Designing a nanobody against YoeB

YoeB is a bacterial endoribonuclease, the toxin of a toxin-antitoxin pair. Its sequence is: MSWKIILSKQAAKDAKKIASAGLKPKVQKLLGILQENPYQPPYEKLVGDLKDYYSRRINIQHRLVYQVLESERMIKILRMWSHYE

The starting binder is a 124-residue nanobody: QWQLVESGGGLVQAGGSLRLSCTASGRVPILLLVGWYRQTAGNEREWVAYILIDDRTKYADSVKGRFTISRDNAKNTVYLQMNSLKPEDTAVYYCAAATNGRRFLAKEGDYDSWGQGTPVTVSS

This is the structural model for those sequences.
Amino acid sequence: MSWKIILSKQAAKDAKKIASAGLKPKVQKLLGILQENPYQPPYEKLVGDLKDYYSRRINIQHRLVYQVLESERMIKILRMWSHYE
Amino acid sequence: QWQLVESGGGLVQAGGSLRLSCTASGRVPILLLVGWYRQTAGNEREWVAYILIDDRTKYADSVKGRFTISRDNAKNTVYLQMNSLKPEDTAVYYCAAATNGRRFLAKEGDYDSWGQGTPVTVSS
């Protein structure tokens, strides 16, 4: 049973930057994986007040941060643009 | 490289208001949490409020109903609106951000970056 994907306003803005960086195919593949099973590894589960939140790498510099809303069977993408140092 | 800079502090009479700003600049990573702390001389920093990546907010009991934290993503800025100020709110206010989800406990030691502080004085 598939999960519904929604984007926050900020994630939609991030997606434009991702597309300009040539990363759209990688993100689309990750979203497909999430639609089938948001718990399929690899991912990082966040802790504390963000324990319902997850992070996956898009590449070495960019991450996808999302919330799993189990009761609605929805996945909310919060951000997809990041610089890790 | 990235940094946080606070602004908006100053001198205000009891009952007054101030709005503090915390602006992130440089190669800003995803900020999972941005928080405000305050410190008086000789004491540990005291947590005031934080805002999460999903816009949920939390406040210390001492400021509930008087302070409001908010965020403007277009400006990479988090605000602390401080109303009904009391002399005991006098402190240096610091903002801090957490970017590491494995240590994200909303405690002072879990923040990756701190601003330099902005002093607030509330006179009676």
């Amino acid at each position: 049973m598939s999960w519904k994907i929604i984007l926050s306003k900020q994630a939609a803005k991030d997606a434009k930057k991702i597309a300009s960086a040539g990363l759209k195919p990688k993100v689309q593949k990750l979203l497909g994986i999430l639609q089938e099973n948001p718990y399929q590894p690899p991912y990082e589960k966040l802790v504390g007040d963000l324990k319902d939140y997850y992070s996956r790498r898009i590449n070495i510099q960019h991450r996808l941060v999302y919330q799993v809303l189990e009761s609605e069977r929805m996945i909310k993408i919060l951000r997809m643009w990041s610089h890790y140092e | 490289q990235w940094q946080l800079v606070e602004s908006g502090g100053g001198l205000v009479q009891a009952g007054g208001s101030l709005r503090l700003s915390c602006t992130a600049s440089g190669r800003v990573p995803i900020l999972l949490l941005v928080g405000w702390y305050r410190q008086t001389a000789g004491n540990e920093r005291e947590w005031v409020a934080y805002i999460l990546i999903d816009d949920r907010t939390k406040y210390a009991d001492s400021v509930k109903g008087r302070f409001t934290i908010s965020r403007d993503n277009a400006k990479n800025t988090v605000y602390l609106q401080m109303n009904s100020l009391k002399p005991e709110d006098t402190a240096v206010y610091y903002c801090a951000a957490a970017t590491n989800g494995r240590r994200f406990l909303a405690k002072e030691g879990d923040y990756d970056s701190w601003g330099q502080g902005t002093p607030v004085t509330v006179s009676s």

The site on YoeB spans a loop running from L46 to Y53, strand residues R63, V65, Q67, L78 and R79, the tail from M80 to E85, and Q10 and Q61. Residues are numbered sequentially along each chain, not by an antibody scheme, and below they belong to the binder unless assigned to the target. Every complex here is a computed model, and every binding outcome is a prediction rather than a measurement. Each round makes swaps in the baseline, the best design so far.

What comes of V28I+L105R, when V28 in CDR1 only grazes target H83 and L105 in CDR3 has no lasting contact? Predicted binding is about unchanged, and the baseline stays. I28 forms a backbone hydrogen bond with target H83, while R105 finds no partner. L32 gains packing on target L50 and V65 as I53 leaves target L50, so gains and losses may offset.

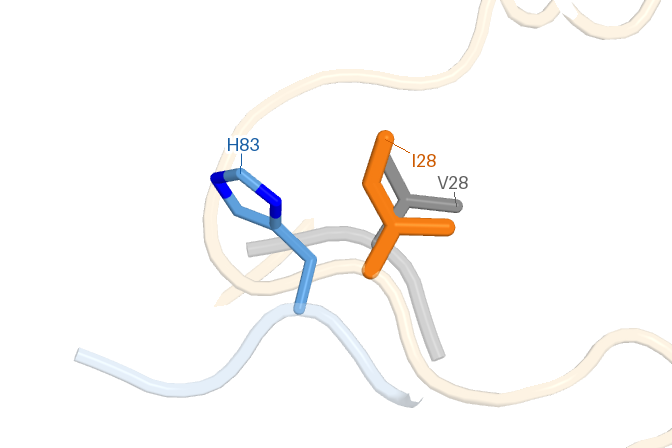
V28I beside target H83, with the old side chain gray, the new one orange and the target blue. The close-ups each come from a single predicted structure, whose polar contacts are dashed; the description keeps to bonds found in a majority of the models.

What about L105Y+K107T, at two CDR3 positions with no steady hold on YoeB? The pair leaves predicted binding much the same and is not kept. Neither new side chain engages the target, which probably explains the indifference.

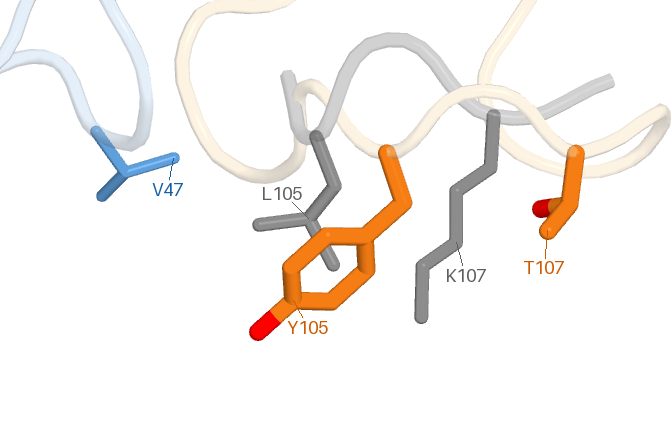
L105Y+K107T, with target V47.

How does I30R+I53D+G101A fare? I30 rests on target V65, R79 and W81, I53 in CDR2 on target L50, V65 and R79, and G101 pairs its backbone with that of target V47. Predicted binding is sharply reduced, and the swaps are dropped. The variant has no reliable modeled placement. Putting charges on a largely hydrophobic patch is a plausible cause, though losing the glycine may also matter.

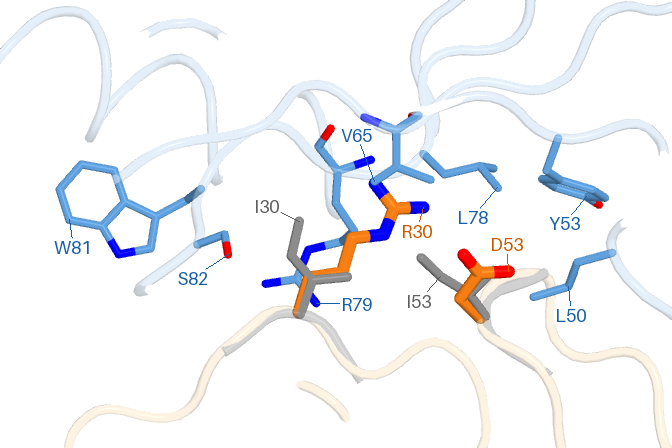
I30R+I53D laid onto the earlier design's pose, with target L50, V65, R79 and W81 among the residues drawn.

What does L33G+R103G do, given that L33 makes no steady contact and R103 just brushes target V47? Predicted binding is improved, and this becomes the baseline. G33 stays out of contact, and G103 lies lightly against target V47, G48 and D49. Backbone hydrogen bonds appear from V28 to target H83 and from L105 to target D49, and L32 reaches target V65, although L52 and I53 lose some packing. Glycine may let the loops settle closer, but neither swap is tested alone.

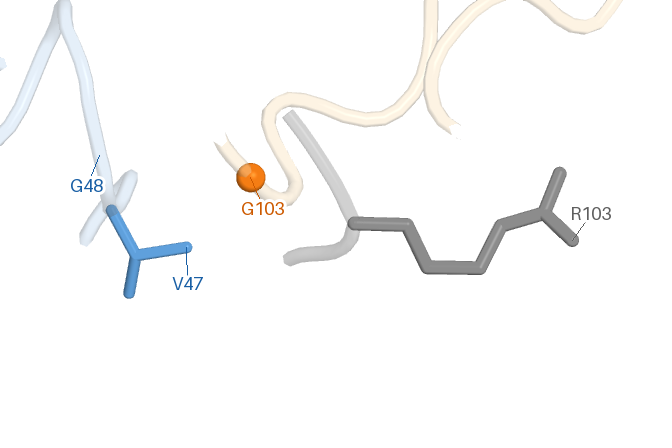
R103G near target V47 and G48, with the old binder laid onto the new pose.

What follows from G26R+R27F+L105R? In this baseline, the backbones of G26 and L105 bond to target E85 and D49 respectively, and R27 leans on target Y84. With predicted binding essentially unchanged, the baseline stands. Both new arginines lose those bonds, F27 still meets target Y84, and F104 trades packing on target G48 for a backbone bond to target D49, which may compensate.

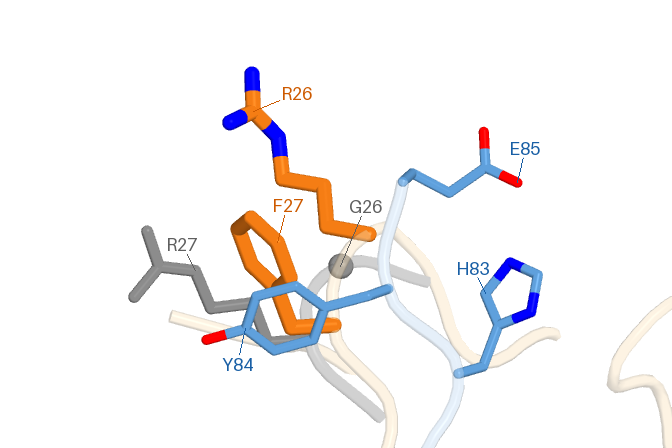
G26R+R27F beside target H83, Y84 and E85.

And V28T+A98I+D110S, where only V28 has a steady contact, its backbone bond to target H83? This round improves predicted binding, and all three swaps carry forward. T28 keeps the bond, I98 grazes target L50, and S110 stays free. D54 gains a hydrogen bond to target Q67, R102 meets target V47, and L52 moves from target L50 to Y53, while Y50 loses its bond to target D49. The benefit seems indirect, perhaps a reseating of the loops.

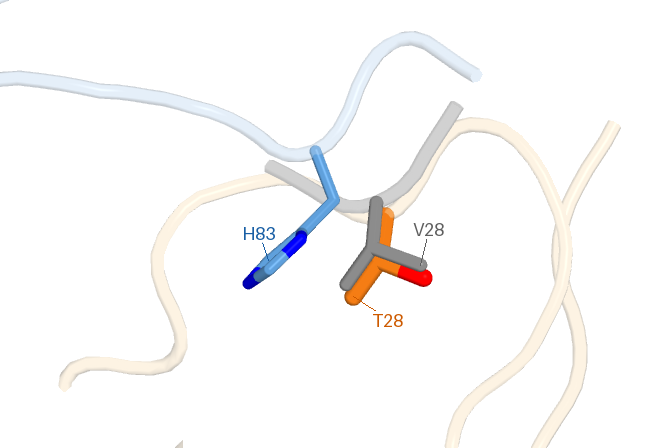
V28T next to target H83.

What happens with G26S+L52Y, when G26 now skims target H83 and L52 sits against target Y53? Predicted binding is greatly reduced, so the baseline holds. S26 touches target E85, and Y52 lies on target D49 and L50, hydrogen bonding to the former. However, the links from D54 to target Q67, R56 to target D52 and T99 to target R63 vanish. The larger ring may win its contacts by displacing this polar network.

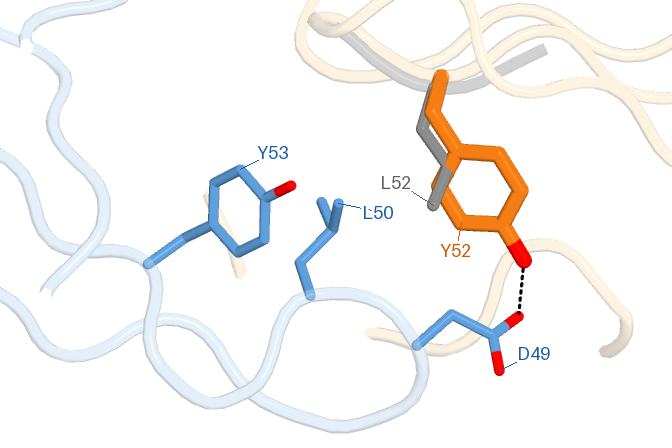
L52Y among target D49, L50 and Y53.

Where does D54A+F104D lead? D54 hydrogen bonds to target Y53 and Q67 and nestles against target Y53 and L78, while F104 covers target G48 and D49. The result is reduced predicted binding, and the pair is set aside. A54 retains the packing but loses the hydrogen bonds, and D104 hardly reaches target D49. Both the missing bonds and repulsion between the aspartates could contribute.

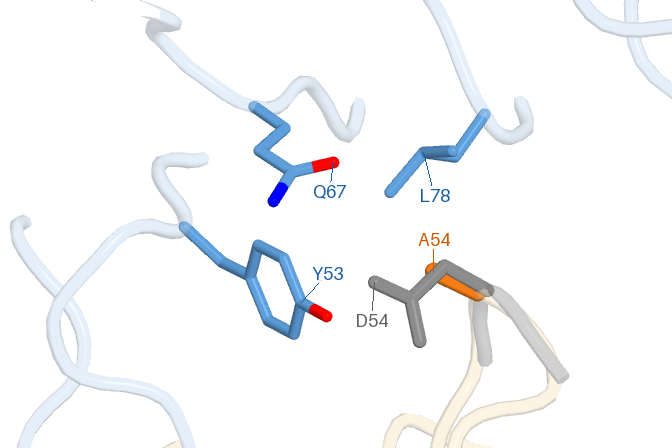
D54A with target Y53, Q67 and L78.

What is the effect of R27I+I53M, with R27 on target Y84 and I53 against target Y53, V65 and R79? Predicted binding is reduced by a wide margin, and neither swap is kept. I27 shifts to target H83, while M53 exchanges target R79 for L78 and adds a backbone bond to target Y53. T28 loses its bond to target H83, and both I30 and L32 leave target V65, suggesting that CDR1 is pulled out of place.

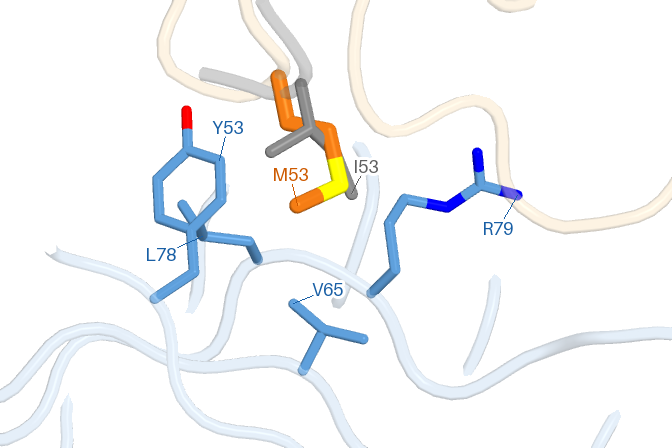
I53M amid target Y53, V65, L78 and R79.

How about F104I+K107G, which replaces the ring lying over target G48 and D49 and a lysine with no steady partner? Predicted binding is reduced, leaving the baseline in place. Neither new residue holds the target. Y50 and R56 gain bonds to target D49, but L32 leaves target L50, and L52 and I53 leave target Y53. A flat ring may suit this stretch of target loop better than a branched chain.

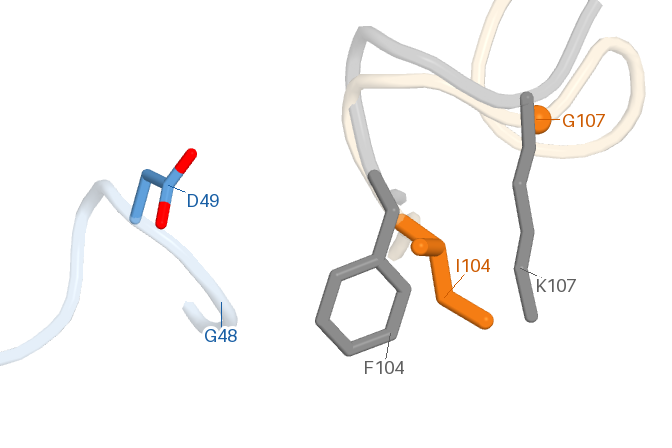
F104I+K107G, with target G48 and D49.

What does L32D+N100R bring, given that L32 nestles among target L46, L50 and V65 and N100 only brushes target E44? It brings a large reduction in predicted binding and is discarded. No dependable pose emerges, so the new contacts are unknown. Burying a carboxylate among hydrophobic side chains is probably costly, though the arginine may share the blame.

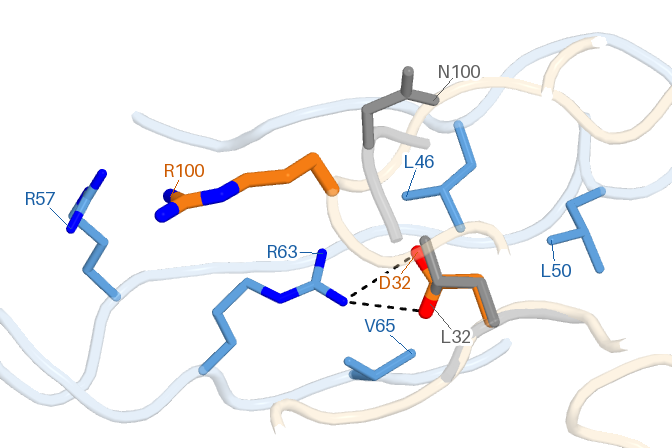
L32D+N100R with target L46, L50, R57, R63 and V65.

How does the design respond to D54M+F104Y, where D54 bonds to target Y53 and Q67 and F104 rests on target G48 and D49? Predicted binding is strongly reduced, and the baseline remains. Again the complex cannot be modeled with confidence. Methionine cannot reproduce the aspartate's hydrogen bonds, which fits the D54A round, but position 104 changes both times, so the effects cannot be separated.

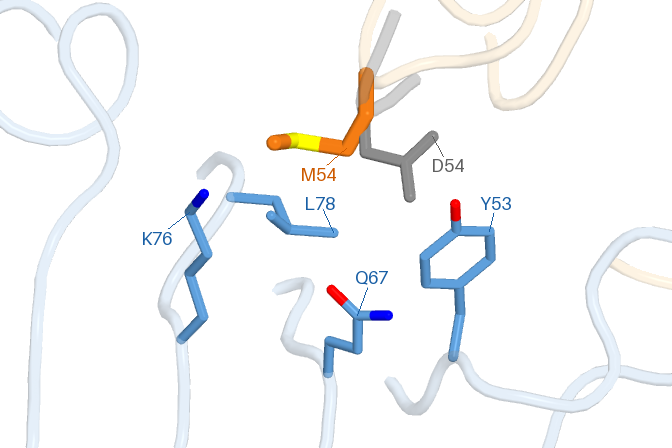
D54M with target Y53, Q67, K76 and L78.

What of T28I+L105G? T28 has its backbone bond to target H83, and L105 now lies on target D49 and L50 besides bonding to the former through its backbone. Predicted binding is reduced, and the pair is dropped. Both backbone bonds survive and I28 adds packing on target H83, but the leucine's packing is gone. L52 and I53 also leave target Y53, and D54 loses target Q67, which may outweigh new bonds from Y50 and R56 to target D49.

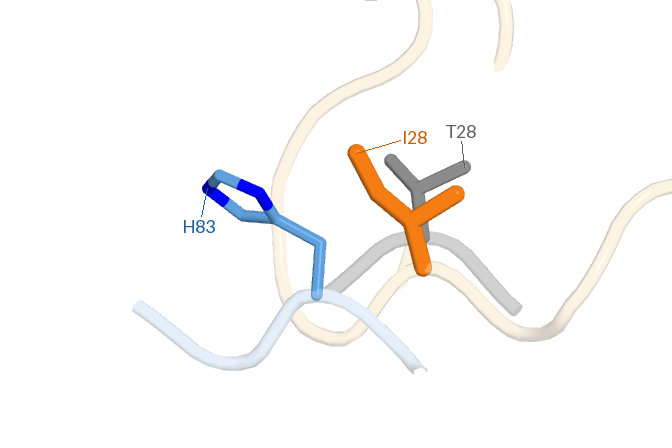
T28I beside target H83.

What results from A106K+E108P, when A106 scarcely reaches target D49 and E108 has no stable contact? Predicted binding is improved, making this the baseline. K106 and P108 touch no more than their predecessors, and L52, R102 and L105 each lose some packing, so the contacts do not explain the gain. A more positive charge near target D49 or a stiffer CDR3 are possibilities.

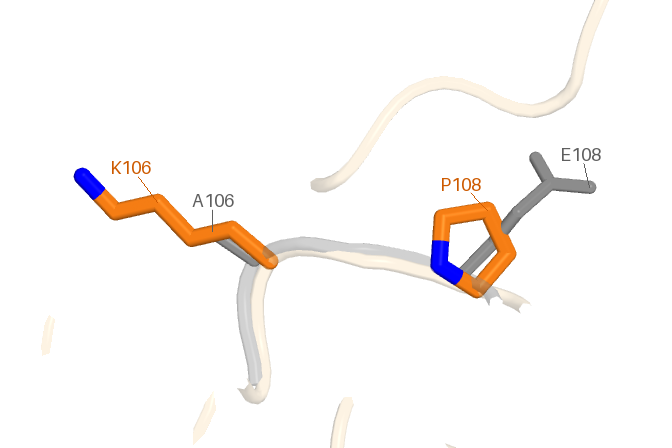
A106K+E108P, with no target residue close enough to draw.

How does I98M+G101A turn out, with I98 grazing target L50 and G101 bonded backbone to backbone with target V47? The swaps reduce predicted binding and are not adopted. M98 still only grazes, while A101 loses the bond and rests on target L46 instead. L52 and R56 gain contacts as I53 and D54 lose some. Even a methyl group at 101 may disturb the backbone pairing.

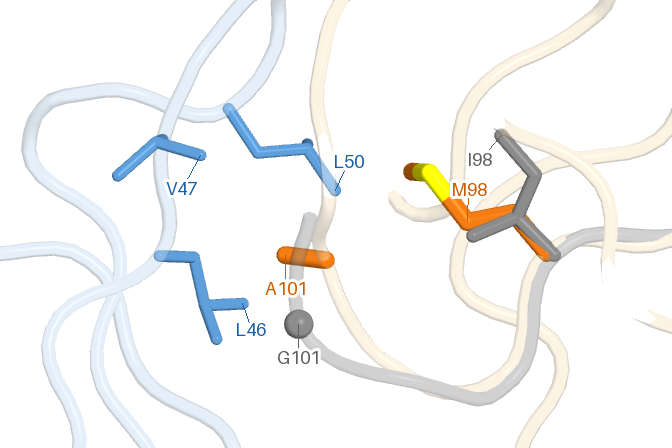
I98M+G101A with target L46, V47 and L50.

And T28I+G103R, where the backbones of T28 and G103 pair with those of target H83 and D49 respectively? Predicted binding is heavily reduced, and the baseline stays. I28 keeps its bond and adds packing on target H83. R103 loses its bond and merely brushes target V47, and F104 slips off target D49. Since I28 was tolerated in the first round, the lost glycine is the likelier cause, although both rounds containing T28I fare poorly.

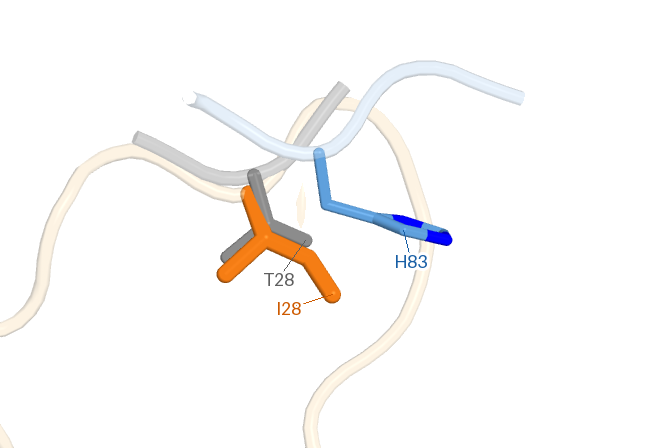
T28I shown with target H83.

The best design overall is L33G+R103G+V28T+A98I+D110S+A106K+E108P. Its predicted binding is greatly improved over the start, with moderate confidence in the modeled interface. Its sequence is: QWQLVESGGGLVQAGGSLRLSCTASGRTPILLGVGWYRQTAGNEREWVAYILIDDRTKYADSVKGRFTISRDNAKNTVYLQMNSLKPEDTAVYYCAAITNGRGFLKKPGSYDSWGQGTPVTVSS

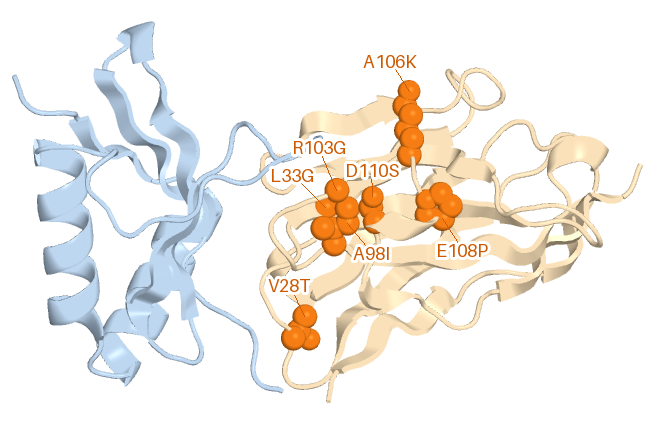
The whole final complex, with the target pale blue, the binder pale orange and side chains that differ from the start as orange spheres.

What, then, does YoeB want from a binder? The swaps always come in groups, so single-position preferences are inferences. The predictions favor aliphatic side chains at I30, L32 and I53 over the patch around target V65. Beside it they favor a polar rim, with D54 bonding to target Y53 and Q67 and R56 pairing with target D52. Along the target loop from V47 to D49, they favor glycines at 101 and 103 for backbone pairing, phenylalanine at 104 and, once it packs there, leucine at 105. T28 holds the target's tail through its backbone, and K106 with P108 is favored despite little contact. The changes to avoid, by these predictions, are charges on the hydrophobic patch, a bulky ring at 52, methionine at 53, nonpolar replacements for D54, and added side chains at 101 or 103.